The target is RimM, a ribosome maturation factor from Actinomycetes, and the sequence may represent just one of its domains. The binding site is a largely hydrophobic patch of loops, strands and a little helix in the C-terminal part of the chain.

Target sequence: MSQVVARLGKPHGIRGEMTVEVRTDDPDERFTPGATFGTDPDIGTLTLTRARWHRDRLMLTFDEVPDRNRAEEIRNTLITVDVSETDDEDAWYIDDLVGAEVVHSGSVIGTVSAVTPGAAQDLIHVELADSGREVMIPFVEEIVPVVDLDNNRVEIDPPAGLLDM

The binder is a nanobody, numbered sequentially along its chain, and it starts as: QVQLQESGGGLVQPGGSLRLSCAASGTISDDSFFGWYRQAPGKERELVASIFDGVNTMYAESVEGRFTISRDNVKNTLYLQMNSLKPEDTAMYYCRDFFSKSWGQGTQVTVSS

Predicted complex (target, then binder):
Amino acid sequence: MSQVVARLGKPHGIRGEMTVEVRTDDPDERFTPGATFGTDPDIGTLTLTRARWHRDRLMLTFDEVPDRNRAEEIRNTLITVDVSETDDEDAWYIDDLVGAEVVHSGSVIGTVSAVTPGAAQDLIHVELADSGREVMIPFVEEIVPVVDLDNNRVEIDPPAGLLDM
Amino acid sequence: QVQLQESGGGLVQPGGSLRLSCAASGTISDDSFFGWYRQAPGKERELVASIFDGVNTMYAESVEGRFTISRDNVKNTLYLQMNSLKPEDTAMYYCRDFFSKSWGQGTQVTVSS
């Protein structure tokens, strides 16, 4: 059984170093040098050589990603680990997003009704409180800058008009 | 920096069809997020369709079932297929790259009997 632990993000410009969207509860345990990860879509196994924090962003470097060109080619790939059936911590994290309050411009505007997996990144479905309509929001830093699991809240910054569709 | 250029607008009778194109400079990645807006005279610009990740689409209620947004990564082009056109669809249509916040110059669609 495979579990998604991160989505590969933008290259940082240091010999294939990449930002990642963390999808595991304990990134310091998961992302240690020497660790190996599967990929979805399957582009082969990635071997971690370095992990570092830069402010609130995690940066990973892999043996198989020696330069920025390769990093751009694999951007948005999901990386996975094999887990036992009884230790699926990342599945618990995704399920806890459902029901979270959605904040836009300082106001609660709705709730997360579903999170659907995507090939590159997940989609958050938001049920709007005022209308009952459901809107899909890409689960990316540019659109969902804050995920606060302790308070079951997300903050969103969507393009103009998206919430009114 | 992404530059966008729309084409394919024109004059069409009610019930007709048009396909708008939006050519993008640069490489469109899998995590791209684009939309089509329209602006009728005297009205605010309205988002009518969006596409995320090449496959995940949303539409304004006024165009759902009639308009289809799509993306061709080989041609680096975004499309809006507009069917069953109505006079109220008359507007200047703009494409937008939501991540770079770039706009195109617009293409006019006029639906009249």

Nothing here has been measured: all structures and effects on binding are a model's predictions. Each round makes substitutions in the reference, the best design up to that point.

## Round 1: positions 53 and 58

Q: With aspartate 53 to glycine and methionine 58 to glutamine, both in CDR2, is the nanobody predicted to be a weaker or stronger partner?

A: Stronger, it appears, and this variant becomes the reference. Met58 lies against the target's Val135, Met136, Leu162 and Met165. Gln58 keeps the Met136 contact and adds a hydrogen bond to its backbone, which may repay the lost packing, including that of the binder's Phe33 on Leu162. Gly53 removes a charge that only grazes the target's Ala119, Ala120 and Gln121. Either substitution could be responsible.

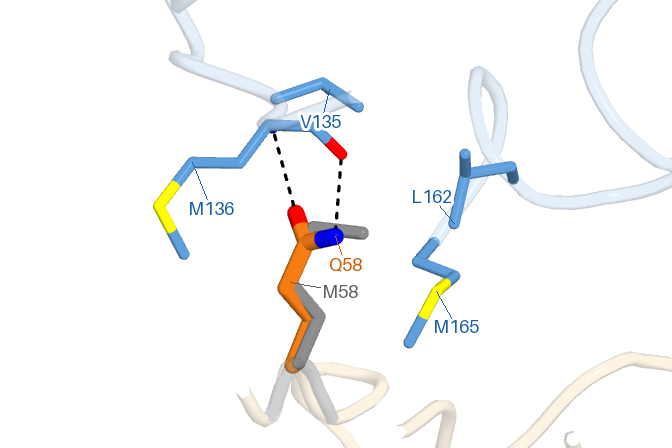
Methionine 58 to glutamine beside Val135, Met136, Leu162 and Met165, with the old side chain gray, the new one orange and target residues blue. In every panel, a dashed line is a polar contact in that particular model; the discussion ignores those that don't recur across predictions.

## Round 2: positions 32 and 56

Q: How do serine 32 to tyrosine, in CDR1, and asparagine 56 to glycine, in CDR2, affect the modelled bound state?

A: It is destabilised. Asn56 rests on the target's Leu123, and glycine, lacking a side chain, loses that contact, a plausible cost. Neither residue at 32 touches the target steadily. The binder's Phe33 also trades Ile143 and Pro159 for Gln121 and Val140.

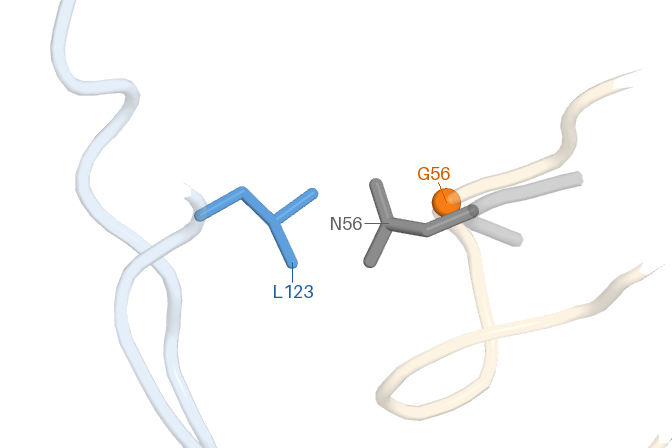
Asparagine 56 to glycine beside the target's Leu123.

## Round 3: positions 33 and 59

Q: Would the nanobody be expected to bind better or worse after phenylalanine 33 to leucine, in CDR1, and tyrosine 59 to phenylalanine, in CDR2?

A: Much worse, and the pose shifts. Phe33 spans the target's Pro138, Ile143 and Pro159, whereas the smaller leucine holds only Pro138, probably leaving this hydrophobic surface underfilled. Position 59 just brushes the target's Met165, with or without its hydroxyl.

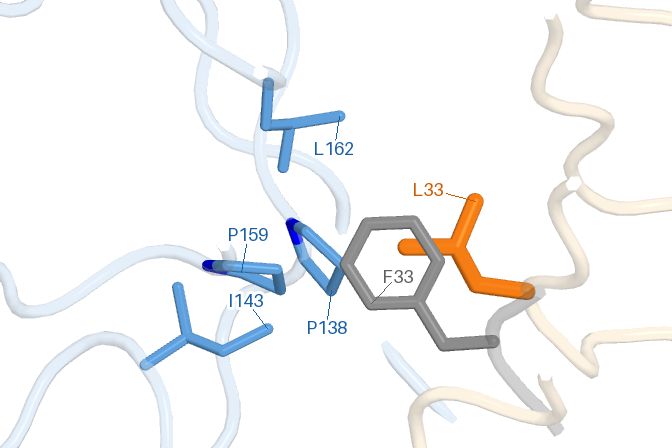
Phenylalanine 33 to leucine among the target's Pro138, Ile143, Pro159 and Leu162.

## Round 4: positions 33 and 98

Q: Is a variant with phenylalanine 33 to leucine and, in CDR3, phenylalanine 98 to isoleucine a poorer predicted binder than the reference?

A: Yes, far poorer. Leu33 now only skims the target's Pro138, Ile143 and Leu162, while Ile98 keeps the Pro159 contact that Phe98 makes. Two large setbacks sharing Leu33 cast suspicion on it, though neither isolates it.

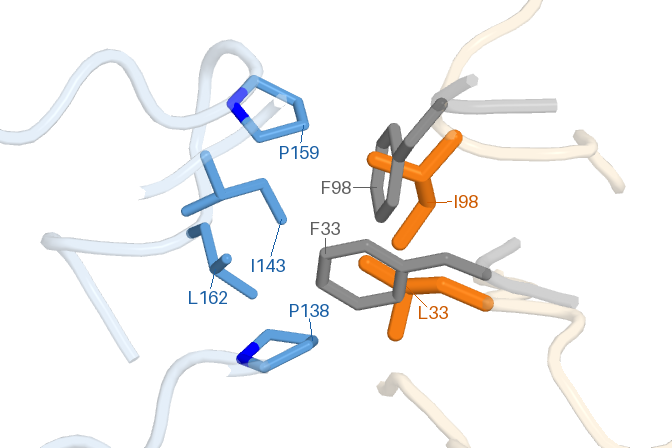
Phenylalanine 33 to leucine and phenylalanine 98 to isoleucine near the target's Pro138, Ile143, Pro159 and Leu162.

## Round 5: positions 58 and 59

Q: After glutamine 58 to threonine and tyrosine 59 to tryptophan, does the modelled nanobody attach better than before?

A: No, it attaches less well. Thr58 touches the target's Leu162 but loses the hydrogen bond to Met136, perhaps because it is too short. Trp59 finds no lasting contact. Nearby, the binder's Val55 replaces Asn56 against Leu123.

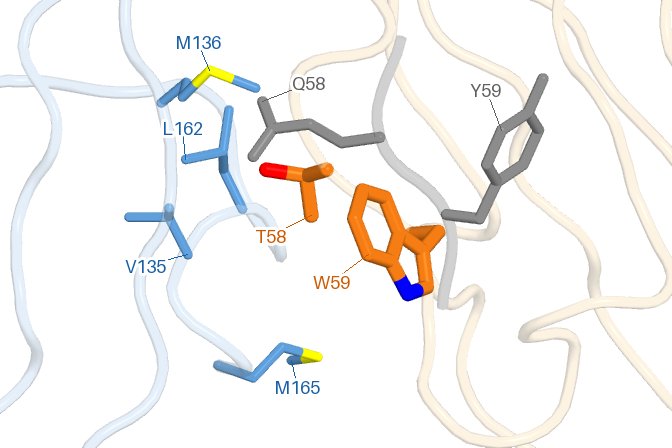
Glutamine 58 to threonine and tyrosine 59 to tryptophan near the target's Val135, Met136, Leu162 and Met165.

## Round 6: positions 33 and 99

Q: Do phenylalanine 33 to aspartate and, in CDR3, phenylalanine 99 to arginine make a weaker or stronger partner in the prediction?

A: Weaker, it appears. Asp33 keeps the target's Pro138 and hydrogen-bonds to Gln121, but gives up Ile143 and Pro159. Phe99 covers Val140, Glu142 and Ile143, whereas Arg99 only grazes Gln121 and Val140. Charged groups seem poor replacements for rings on this mostly nonpolar surface.

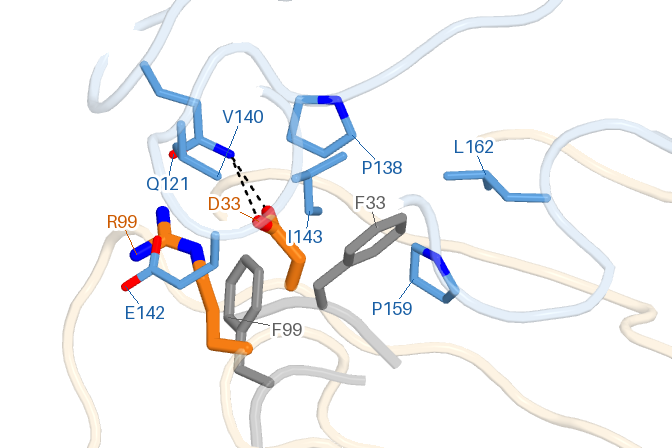
Phenylalanine 33 to aspartate and phenylalanine 99 to arginine near the target's Gln121, Pro138, Val140, Glu142 and Ile143.

## Round 7: positions 52 and 99

Q: What is the computed impact on the bound state of phenylalanine 52 to arginine, in CDR2, and phenylalanine 99 to arginine?

A: It is greatly destabilised. The model cannot place this variant reliably, so its contacts are unknown. In the reference, Phe52 lies on the target's Gln121, Leu123 and Pro138. Replacing both it and Phe99 with charged residues probably removes too much hydrophobic support.

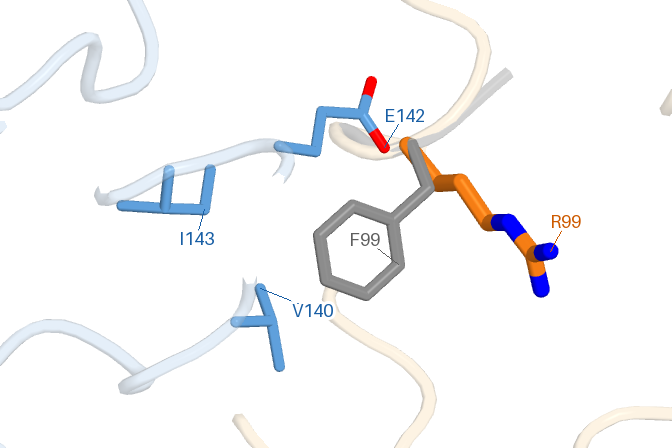
Phenylalanine 99 to arginine by the target's Val140, Glu142 and Ile143, with the variant laid onto the reference's pose.

## Round 8: positions 58 and 59

Q: Would predicted binding be better or worse after glutamine 58 to isoleucine and tyrosine 59 to isoleucine?

A: Far worse. Ile58 nestles against the target's Met136 and Met165, but a hydrocarbon side chain cannot supply glutamine's hydrogen bond. Ile59, like tyrosine, hardly reaches Met165. The lost bond may matter, as may the lost ring's role within the nanobody.

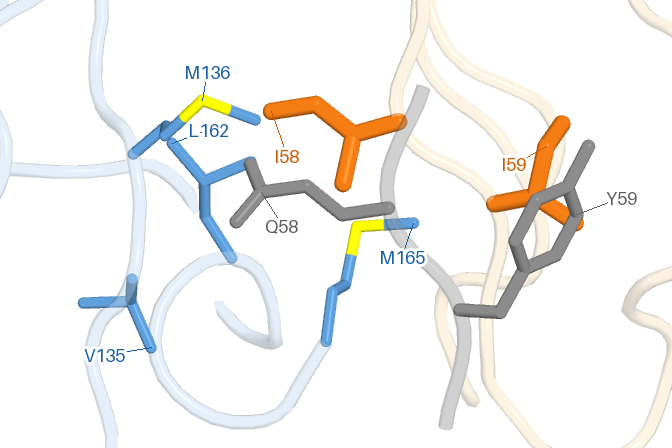
Glutamine 58 to isoleucine and tyrosine 59 to isoleucine near the target's Val135, Met136, Leu162 and Met165.

## Round 9: positions 56 and 57

Q: Do asparagine 56 to arginine and threonine 57 to proline, both in CDR2, give a poorer modelled binder than the reference?

A: Yes, a poorer one. The long Arg56 leaves the target's Leu123 and merely brushes Met136, although the binder's Val55 picks up Leu123. Pro57 loses threonine's faint touch on Met136 and may also distort the backbone beside Gln58.

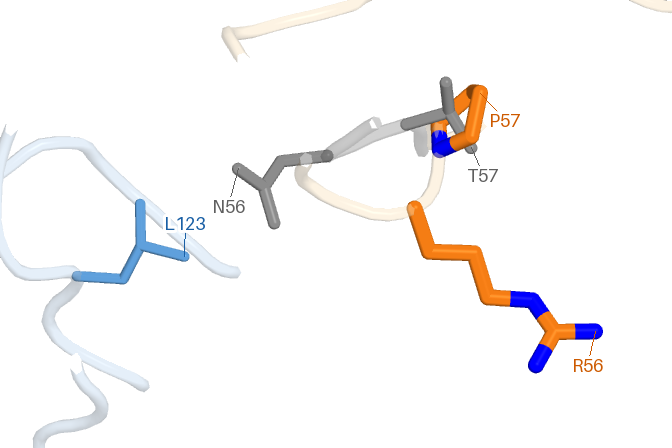
Asparagine 56 to arginine and threonine 57 to proline near the target's Leu123.

## Round 10: positions 58 and 59

Q: Is the nanobody expected to attach better after glutamine 58 to phenylalanine and tyrosine 59 to alanine?

A: No, much less well. Phe58 contacts the target's Met136 and Met165 without the backbone hydrogen bond, and Ala59 remains marginal. A new hydrogen bond from the binder's Asp31 to Gln121 does not rescue the variant. Packing at 58 seems insufficient, though position 59 again changes with it.

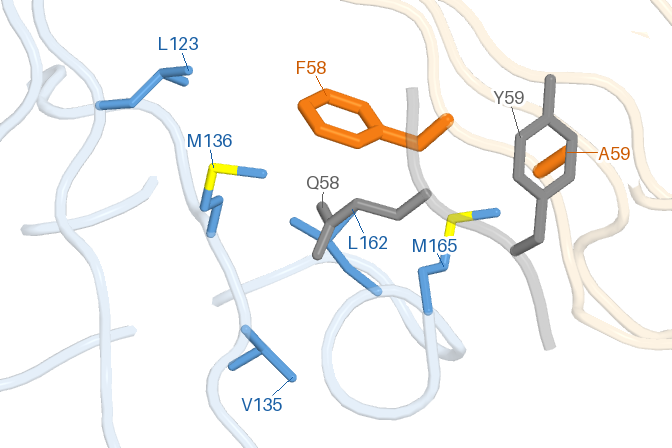
Glutamine 58 to phenylalanine and tyrosine 59 to alanine near the target's Val135, Met136, Leu162 and Met165.

## Round 11: positions 33 and 50

Q: With phenylalanine 33 to tryptophan and, in CDR2, serine 50 to phenylalanine, is the predicted partnership weaker or stronger?

A: Much weaker, it appears. Ser50 scarcely meets the target's Leu162 and Met165, while Phe50 presses on both and on Pro138. Trp33 keeps Ile143 and Pro159 but loses Pro138. The pose moves, and the binder's Phe99 lets go of Val140 and Ile143, suggesting that the added bulk crowds the interface.

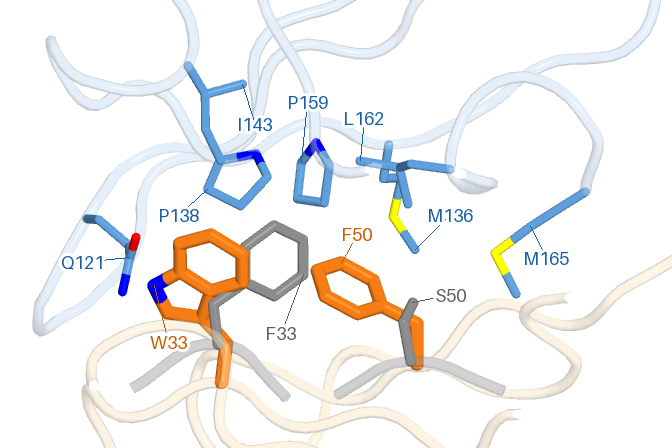
Phenylalanine 33 to tryptophan and serine 50 to phenylalanine among the target's Pro138, Ile143, Pro159, Leu162 and Met165.

## Round 12: positions 33 and 98

Q: How does the modelled bound state respond to phenylalanine 33 to isoleucine and phenylalanine 98 to aspartate?

A: It is destabilised. Ile33 retains the target's Pro138, Ile143 and Pro159, and Asp98 still meets Pro159, so these contacts explain little. Flat rings may fit against prolines better, and the binder's Phe99 also slips off Val140.

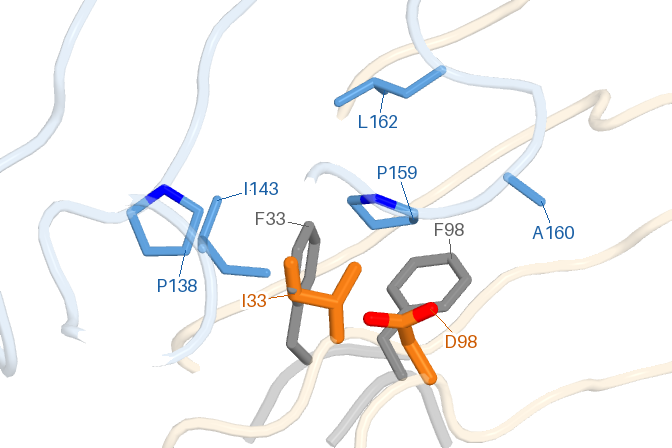
Phenylalanine 33 to isoleucine and phenylalanine 98 to aspartate near the target's Pro138, Ile143 and Pro159.

## Round 13: positions 54 and 56

Q: Should we expect better or worse binding after glycine 54 to arginine and asparagine 56 to alanine, both in CDR2?

A: Better, and this variant becomes the reference. Ala56 preserves the contact with the target's Leu123 that glycine and arginine lose, and its methyl group may suit leucine better than a polar amide does. Arg54, like glycine, has no stable target contact, but its contribution cannot be separated out.

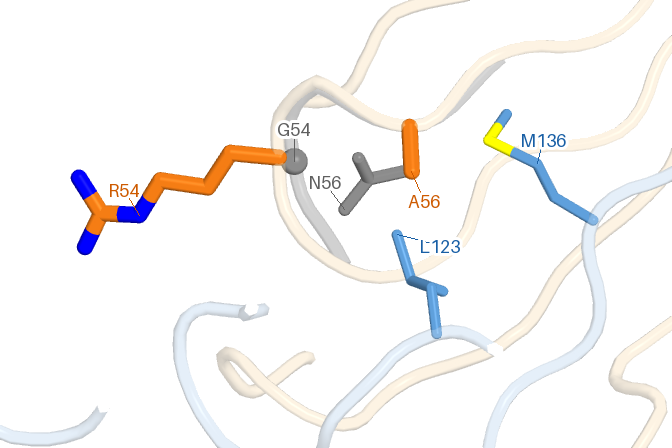
Glycine 54 to arginine and asparagine 56 to alanine near the target's Leu123 and Met136.

## Round 14: positions 31 and 59

Q: Is a variant with aspartate 31 to threonine, in CDR1, and tyrosine 59 to tryptophan a poorer predicted binder than the reference?

A: Yes, poorer. Thr31 grazes the target's Ala120, as aspartate does, and also Gln121. Trp59 turns a faint contact with Arg133 into a backbone hydrogen bond, but the binder's Gln58 loses the Met165 contact it has in the current reference. The larger ring may disturb its neighbour.

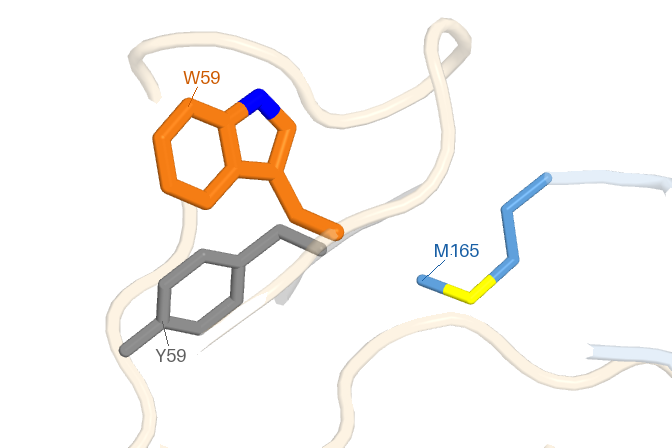
Tyrosine 59 to tryptophan near the target's Met165.

## Round 15: positions 32 and 98

Q: After serine 32 to aspartate and phenylalanine 98 to leucine, does the nanobody attach better in the model?

A: No, less well. Position 32 stays without a firm target contact, and Leu98 sits on the target's Pro159 as Phe98 does. The contacts leave this decline unexplained.

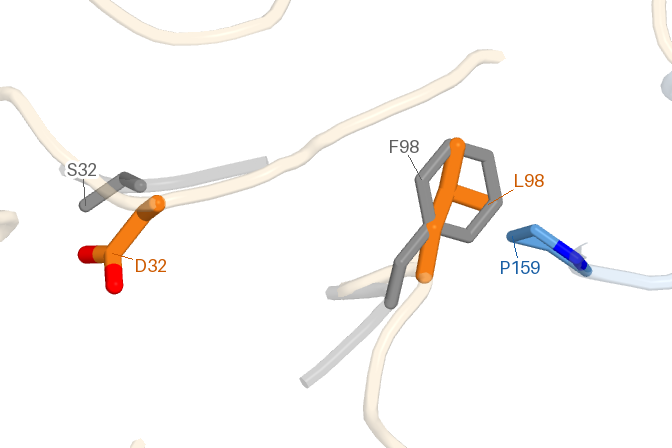
Phenylalanine 98 to leucine and serine 32 to aspartate, with the target's Pro159 and the old binder laid onto the new pose.

## What the target wants

The best design comes from round 13 and carries aspartate 53 to glycine, glycine 54 to arginine, asparagine 56 to alanine and methionine 58 to glutamine. It is predicted to be far better than the start, with moderate confidence in its interface.

Final sequence: QVQLQESGGGLVQPGGSLRLSCAASGTISDDSFFGWYRQAPGKERELVASIFGRVATQYAESVEGRFTISRDNVKNTLYLQMNSLKPEDTAMYYCRDFFSKSWGQGTQVTVSS

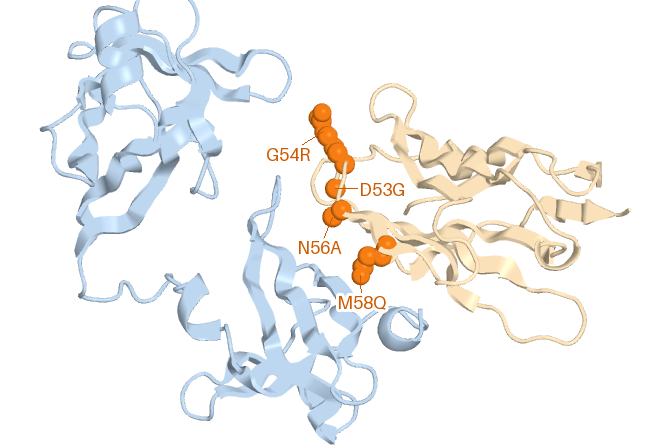
The final complex, with the target pale blue, the binder pale orange and side chains that differ from the start as orange spheres.

The predictions favor an aromatic core on the binder: Phe33 on the target's Pro138, Ile143 and Pro159, Phe52 on Gln121, Leu123 and Pro138, Phe98 on Pro159, and Phe99 on Val140, Glu142 and Ile143. In the framework, never varied here, Tyr37 hydrogen-bonds to the target's Ala160 backbone and Leu47 covers Gly161, Leu162 and Met165.

In CDR2, they favor a small side chain at 56 that still reaches the target's Leu123, and glutamine at 58 to bond with the Met136 backbone. Tyr59 seems worth keeping despite its light contact.

Because substitutions always come in pairs, each lesson is an inference. The predictions argue against swapping the core phenylalanines for charged or aliphatic residues, adding bulk at 33 and 50 together, and trading the hydrogen bond at 58 for packing alone.